Researcher: Which surface does this nanobody cover on its target, a DUF2490 domain-containing protein from a Saprospiraceae bacterium?

Target: MNRMNKMRIYKVLILLLFLQPIFTHAQQSEMGNWLMYFGTNKINENFSIHTEIQYRNHTLIPNNVEQLLLRVGLNYHFSNKAFTTAGYAYIPSYVFESKQKNPEVTEHRVWQQFILTNKIGRVKFEHRYRLEQRWVNQSYKNRFRYRLMFFVPFNKNRIEKGTLFLGLYDEIFINDNKVFFDRNRLYVALGYQFHKAASVQIGTLNQRVNDFDKWYLQAALVFNTDWRNKTKE

Starting nanobody: QVQLQESGGGLVQPGGSLRLSCAASGSIASYHYVGWYRQAPGKQREPVAISTLNGRTNYAEPVKGRFTISRDNAQNKVYLQMNSLKPEDTAVYYCWLLNLSYSFDSWGQGTQVTVSS

Co-folded model of the target and the binder:
């Protein structure tokens, strides 16, 4: 079996294994929707600003708000492969069919993270470790999370303008209270880098707590200002 | 957090009926799942009946056709109608809520259901 056919077979088999639960649940009428924006704005060689907006809906049609997430952070880059972040988030949550009433729960969050990226062949891996201090209405909570994300370009050897790619991650959430394991997220999306600094991803997220899960259609717009030094026009 | 108080348990003969009620101290409208679990002596706690926000229901196989879950978001109550009760339904029944977005599950104190001839 030649090397190229072997790699294609493995990629297809891996995707099929992870996509089966998504296809099984996508026919259910309870699917939600997340519309998301992620921005990274480079200040200088070592610092950049993270900005993030998520509009999360209970239902597939984005007219039944579940949560709004506003997140900002300051990144310190140890290298082009490693950085740490400290930041703040504001997260109001709404009841099902609230029709724009006041939020049921408001969370204020301070968060810190470490991100390490590696590459094997054309596949980019991202490790994300995050610690959160959460004020959920009147309750203070701590949470740790770890995400392993893969970016698999299809039509080029790396993610650059014109690259079509697979985005895939698994994320584990761990609490400091009565329940050690909080939740799991599994994400699969198709992405397109339409500009050196910008991409779009469309896919699905499964969020699981204990034996229960919910599926979300996700659309993300991502801006990365690291291209400023390379796109000097 | 939301506190849960069950009522309606008791002793009943086989073939009888009971209606369990669960009163919540706050809004249940944001909870993705509401339901009932039970724990028989010497066994692990198991799901009995679960309702989603959209009103879809799921029942454990031994209780299908006999038990009916309902929720009243306006009154912040969850109900379990139990018909055609059998001795194997004897257990402590717990009310349960889950919000996937920001909280863990919440549990009631439990109510004893005993089915005995």
């Amino acid at each position: 079996m030649n090397r190229m056919n072997k790699m294609r077979i493995y990629k297809v088999l891996i995707l099929l294994l992870f996509l089966q639960p998504i296809f099984t649940h996508a026919q259910q009428s309870e699917m939600g929707n997340w519309l998301m924006y992620f921005g990274t704005n480079k200040i200088n060689e070592n610092f950049s600003i993270h900005t993030e907006i998520q509009y999360r809906n209970h239902t597939l049609i984005p007219n039944n708000v579940e949560q709004l997430l506003l997140r900002v952070g300051l990144n310190y880059h140890f290298s082009n492969k490693a950085f740490t972040t400290a930041g703040y988030a504001y997260i109001p949550s709404y009841v099902f069919e609230s029709k724009q009433k006041n939020p049921e729960v408001t969370e204020h969050r301070v968060w810190q993270q470490f991100i390490l990226t590696n590459k094997i062949g054309r596949v980019k891996f991202e490790h994300r470790y995050r610690l959160e201090q959460r004020w959920v209405n009147q309750s203070y909570k701590n949470r740790f999370r770890y995400r392993l994300m893969f970016f698999v370009p299809f039509n080029k050897n790396r993610i650059e303008k014109g690259t079509l790619f697979l985005g895939l991650y698994d994320e584990i959430f761990i609490n400091d209270n009565k329940v050690f394991f909080d939740r799991n997220r599994l994400y699969v999306a198709l992405g397109y880098q339409f500009h050196k600094a910008a991409s779009v991803q469309i896919g699905t997220l499964n969020q699981r707590v204990n034996d229960f899960d919910k599926w979300y259609l996700q659309a993300a717009l991502v801006f990365n200002t690291d291209w400023r030094n390379k796109t000097k026009e | 957090q939301v506190q849960l108080q069950e009522s309606g348990g008791g002793l009943v003969q086989p073939g009888g009926s009971l209606r369990l009620s669960c009163a919540a101290s706050g809004s249940i409208a944001s909870y993705h799942y509401v339901g009932w679990y039970r724990q028989a002596p010497g066994k692990q706690r198991e799901p009995v009946a679960i309702s989603t926000l959209n009103g879809r229901t799921n029942y454990a196989e031994p209780v299908k056709g006999r038990f009916t879950i309902s929720r009243d978001n306006a009154q912040n109550k969850v109900y379990l109608q139990m018909n055609s009760l059998k001795p194997e339904d004897t257990a402590v029944y717990y009310c349960w809520l889950l919000n996937l977005s920001y909280s863990f599950d919440s549990w009631g104190q439990g109510t004893q259901v005993t089915v005995s001839s």

Modeller: It covers strands and adjoining loops, where hydrophobic side chains lie among charged ones. All structures and binding effects here are computed and would need experimental confirmation. Numbering is sequential along each chain, without an antibody scheme. Mutations are always in the nanobody, and the parent is the best design so far.

Researcher: In CDR2, Ile50 rests on target Phe212 and Arg56 on target Glu30. What about lysine in place of Ile50 and serine in place of Arg56?

Modeller: Predicted affinity decreases sharply, and no reliable pose emerges. Putting charge against an aromatic ring or removing it near a glutamate could each be costly.

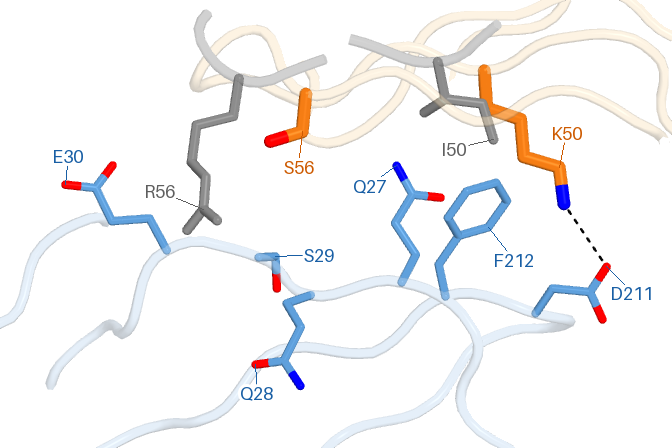
Lys50 and Ser56 with target Glu30 and Phe212; old side chains are gray, new ones orange and target residues blue. Throughout, dashed lines are the polar contacts of just the one model drawn; a bond that most other predictions lack is treated as absent in the text.

Researcher: In CDR3, Tyr102 touches target Ser93 and Val105, while Phe104 has no steady partner. Suppose we put phenylalanine in place of Tyr102 and tyrosine in place of Phe104?

Modeller: The calculation disfavors this candidate and leaves its pose uncertain. Tyr102's hydroxyl may matter, but neither mutation is isolated.

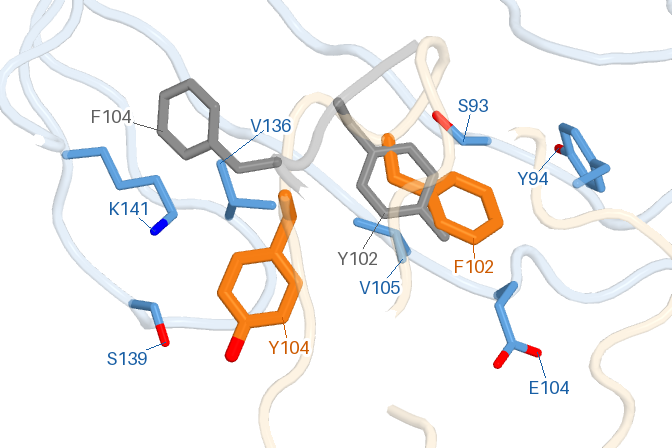
Phe102 and Tyr104 with target Ser93, Val105 and Lys141.

Researcher: Tyr33 in CDR1 contacts target Phe212 and hydrogen-bonds to Asp213's backbone. Leu100 in CDR3 touches target Val209 and Lys214, its backbone bonding to Arg183 and Gln207. What of tryptophan in place of Tyr33 and isoleucine in place of Leu100?

Modeller: The pair is predicted to strengthen binding and becomes the parent. Trp33 spans target Gln27, Gln28, Ser29, Phe212 and Asp213, bonding to Gln27's backbone. Ile100 retains the Arg183 bond, and CDR2 gains contacts with the target's Gln27 loop. The larger ring plausibly bridges two patches, though Ile100 may contribute.

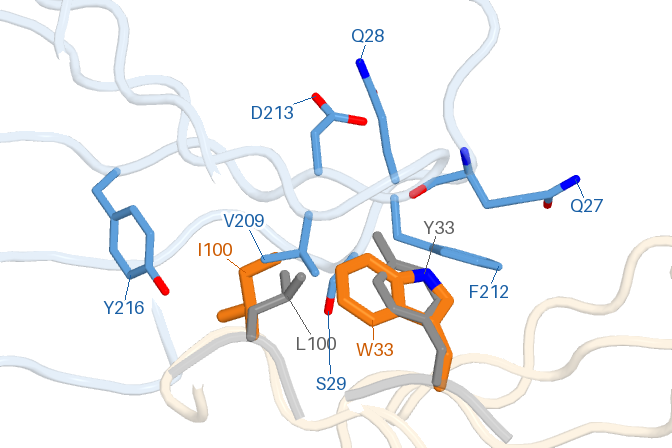
Trp33 and Ile100 with target Gln27, Val209 and Phe212.

Researcher: Phe104 now lies against target Lys141. How does glutamate in place of Phe104 fare?

Modeller: Predicted affinity increases, so Glu104 is carried forward. An acid should suit a neighboring lysine, but it only grazes Lys141 here, leaving the gain unexplained by contacts.

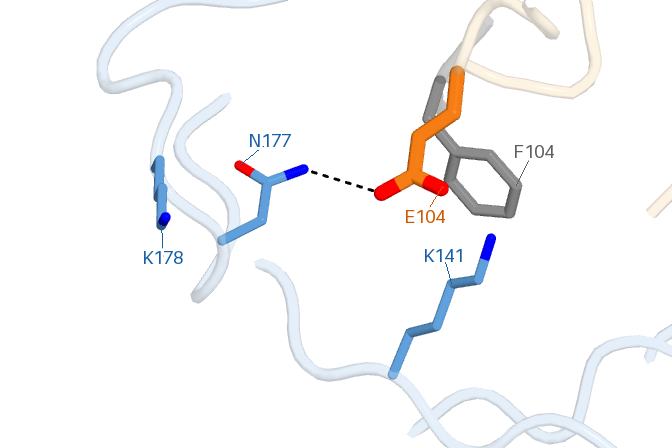
Glu104 with target Lys141 and Asn177.

Researcher: Ile100 sits against target Gln207, Val209, Asp213 and Lys214, and Tyr102 against Val105. And tryptophan in place of Ile100 with glycine in place of Tyr102?

Modeller: That is predicted to weaken binding greatly, with no dependable pose. Tryptophan may crowd its site, while glycine gives up a ring and could loosen CDR3.

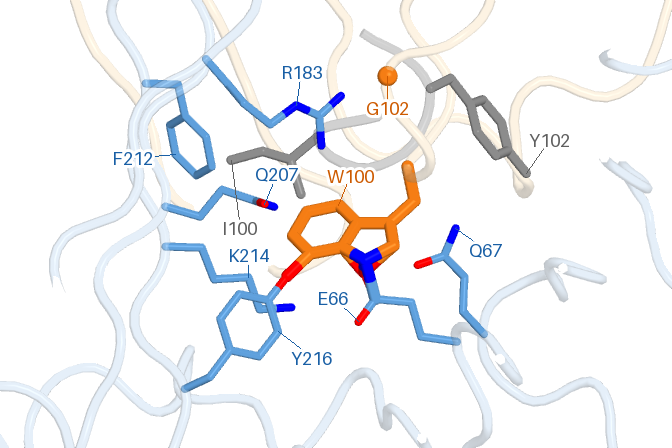
Trp100 and Gly102 with target Arg183, Gln207 and Lys214.

Researcher: In CDR1, Ser27 brushes target Val95 and Glu104, and Ser30 touches Val95. What about isoleucine in place of Ser27 and phenylalanine in place of Ser30?

Modeller: The calculation favors this candidate, the new parent. Ile27 settles against target Val95 and Glu104, while Phe30 covers both plus Ser93, Tyr94 and Val105. Nanobody Tyr102 gains a hydrogen bond to Ser93, although bonds to target Glu30 and Glu66 disappear elsewhere. Burying the valines probably outweighs those losses.

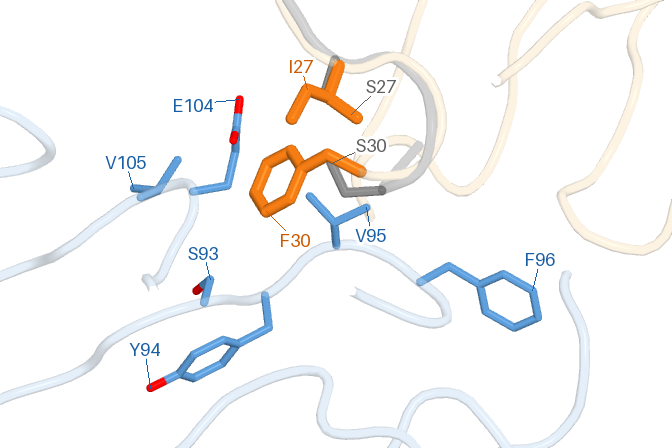
Ile27 and Phe30 with target Tyr94, Val95 and Val105.

Researcher: The backbone of Ser101 in CDR3 now bonds to target Arg183. What happens with lysine in place of Ser101?

Modeller: Predicted affinity decreases steeply, and the pose is unresolved. A long, positive side chain may fit poorly beside that arginine.

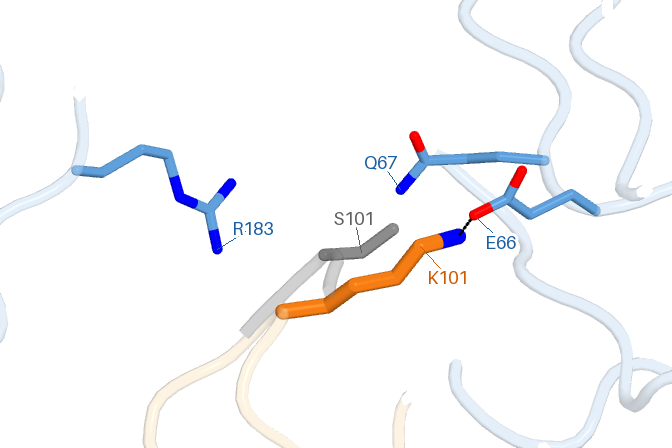
Lys101 with target Glu66, Gln67 and Arg183.

Researcher: Phe30 covers the target patch around Val95 and Val105. How about arginine in place of Phe30?

Modeller: It is predicted to weaken binding. Arg30 keeps only Val105, and nanobody Glu104 loses the salt bridge it makes to target Lys141 in this parent. The patch apparently prefers a nonpolar ring, despite the target's nearby glutamate.

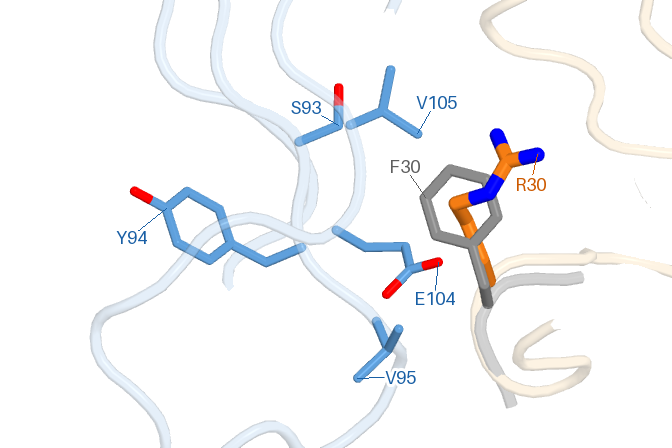
Arg30 with target Val95, Glu104 and Val105.

Researcher: Leu53 in CDR2 leans on target Phe96. And serine in place of Leu53?

Modeller: Predicted affinity is essentially unchanged, so the parent stays. Serine still reaches Phe96, suggesting leucine's extra bulk adds little.

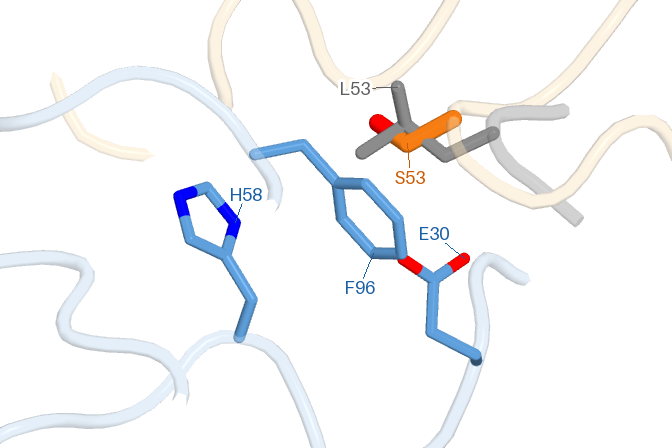
Ser53 with target Glu30, His58 and Phe96.

Researcher: Asn58 in CDR2 touches target Gln27, and Leu98 in CDR3 meets target Val209 and Phe212. What of aspartate in place of Asn58 and alanine in place of Leu98?

Modeller: The pair is disfavored by the calculation. Neither new residue holds a steady contact, and Trp33 loses its bond to target Gln27. Alanine is probably too short for that hydrophobic patch, but aspartate may share the cost.

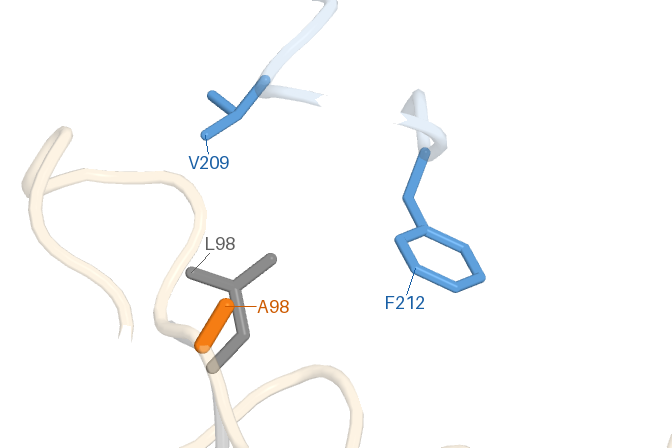
Ala98 with target Val209 and Phe212.

Researcher: Ile27 contacts target Val95 and Glu104, and Ala29 pairs backbone to backbone with target Phe96. Suppose we put valine in place of Ile27 and threonine in place of Ala29?

Modeller: A large decrease in affinity is predicted, without a trustworthy pose. Valine may cover less surface, or threonine's branch may disturb the backbone pairing.

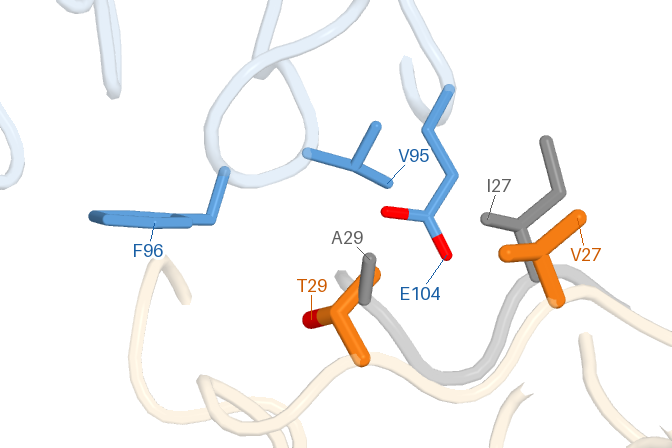
Val27 and Thr29 with target Val95, Phe96 and Glu104.

Researcher: Nanobody Glu104 has its salt bridge to target Lys141 and a hydrogen bond to Asn177. What about isoleucine in place of Glu104?

Modeller: The calculation rates them about equally, and glutamate stays. Isoleucine makes neither bond and hardly reaches Lys141, so those polar contacts seem dispensable, perhaps because water competes for them.

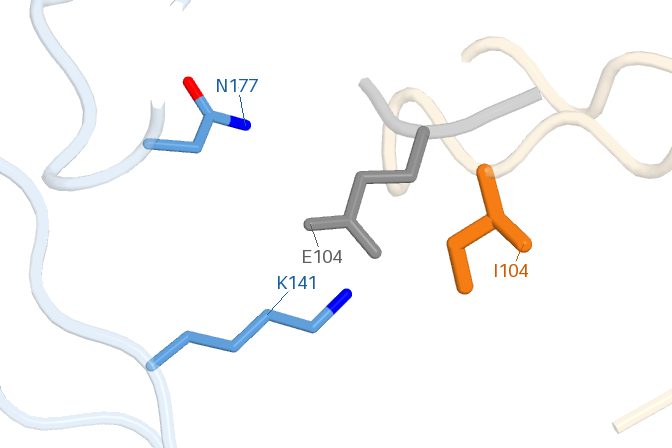
Ile104 with target Lys141 and Asn177.

Researcher: Gly26 in CDR1 has no steady partner, and Leu53 touches target Phe96. How do tyrosine in place of Gly26 and tryptophan in place of Leu53 fare?

Modeller: Predicted affinity decreases. Tyr26 bonds to target Asn137, and Trp53 contacts target Glu30 and Phe96, while nanobody Asn54 stops packing against Glu30. The added contacts don't explain the decline; crowding or losing glycine's flexibility might.

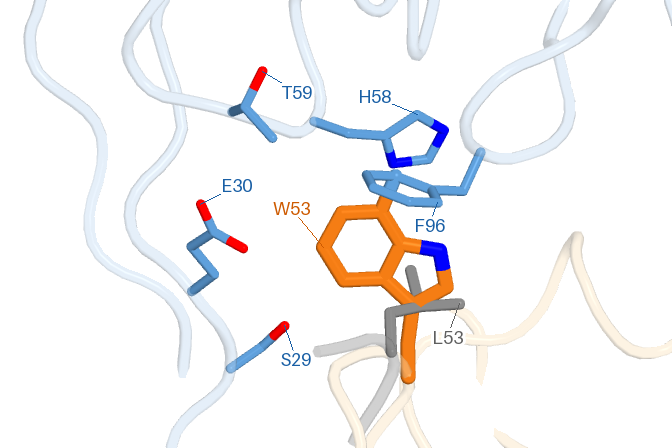
Trp53 with target Glu30, His58 and Phe96.

Researcher: His32 in CDR1 bonds to target Glu66 and touches His58 and Lys214; nanobody Asn58 meets target Gln27. And serine in place of His32 with threonine in place of Asn58?

Modeller: Predicted binding holds about level, and the parent remains. Both positions lose their contacts, and Trp33 loosens from the target's Gln27 loop. New hydrogen bonds from nanobody Thr52 and Asn54 to target Glu30 and Ser29 may compensate.

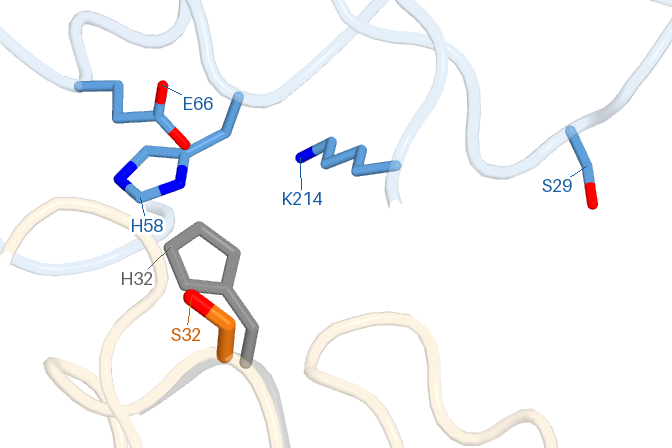
Ser32 with target His58, Glu66 and Lys214.

Researcher: Ile50 touches target Gln27 and Phe212. Tyr102 bonds to target Ser93 and lies on Val105 and Val136. What about arginine in place of Ile50 and lysine in place of Tyr102?

Modeller: This candidate is strongly disfavored by the calculation. Arg50 keeps only Phe212, and Trp33 loses its hold on the Gln27 loop. Lys102 forms a salt bridge with target Glu107 but approaches the positive Arg134. Repulsion and lost packing probably outweigh that bridge.

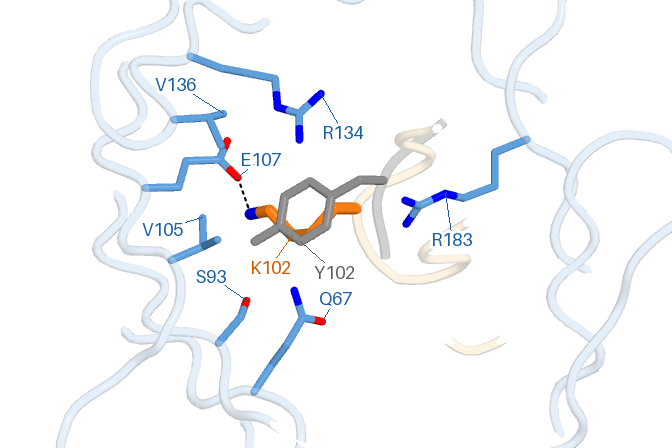
Lys102 with target Val105, Glu107 and Arg134.

Researcher: Trp33 and Ile50 both contact target Gln27 and Phe212. What of methionine in place of Trp33 and tryptophan in place of Ile50?

Modeller: They are predicted to weaken binding greatly. The pose shifts, Met33 only skims target Val209 and Asn210, and Trp50 finds no steady partner. A ring at 50 apparently cannot stand in for one at 33.

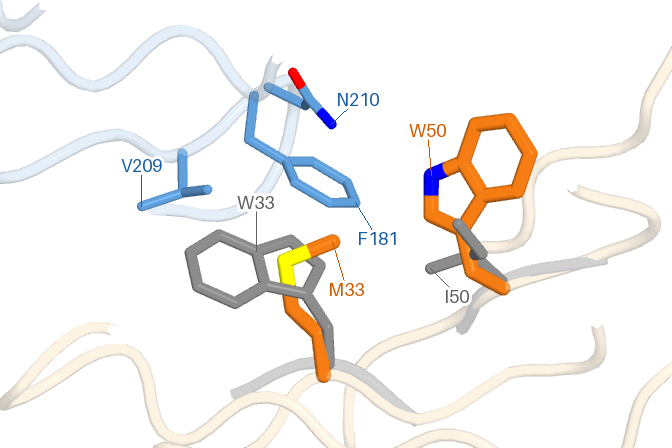
Met33 and Trp50 with target Phe181, Val209 and Asn210, the parent superimposed on the candidate.

Researcher: Which design is best overall?

Modeller: The parent carrying Ile27, Phe30, Trp33, Ile100 and Glu104. It has a confidently modelled interface and is predicted to bind far more strongly than the starting nanobody.

Final nanobody: QVQLQESGGGLVQPGGSLRLSCAASGIIAFYHWVGWYRQAPGKQREPVAISTLNGRTNYAEPVKGRFTISRDNAQNKVYLQMNSLKPEDTAVYYCWLLNISYSEDSWGQGTQVTVSS

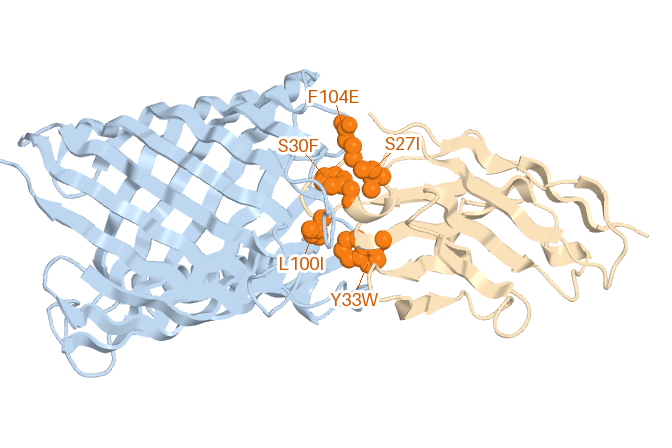
The final complex, target pale blue and nanobody pale orange, with mutated side chains as orange spheres.

Researcher: What does this target want from a binder?

Modeller: The predictions favor covering two hydrophobic patches. Around target Val95 and Val105, they favor nanobody Ile27, an aromatic ring at 30 and Tyr102, with a small Ala29 pairing with target Phe96. Around target Val209 and Phe212, they favor aliphatic residues at 50, 98 and 100, with Trp33 bridging to the target's Gln27 loop. Much of this evidence comes from paired mutations, so individual contributions are uncertain.

Position 53 tolerates serine, 104 accepts glutamate or isoleucine, and 32 and 58 accept serine and threonine together. The calculation disfavors positive charge at 30 and 101, and every candidate placing it at 50 or 102. Extra bulk at 50, 53 or 100 also appears only in disfavored pairs, and a new salt bridge is no assurance of higher predicted affinity.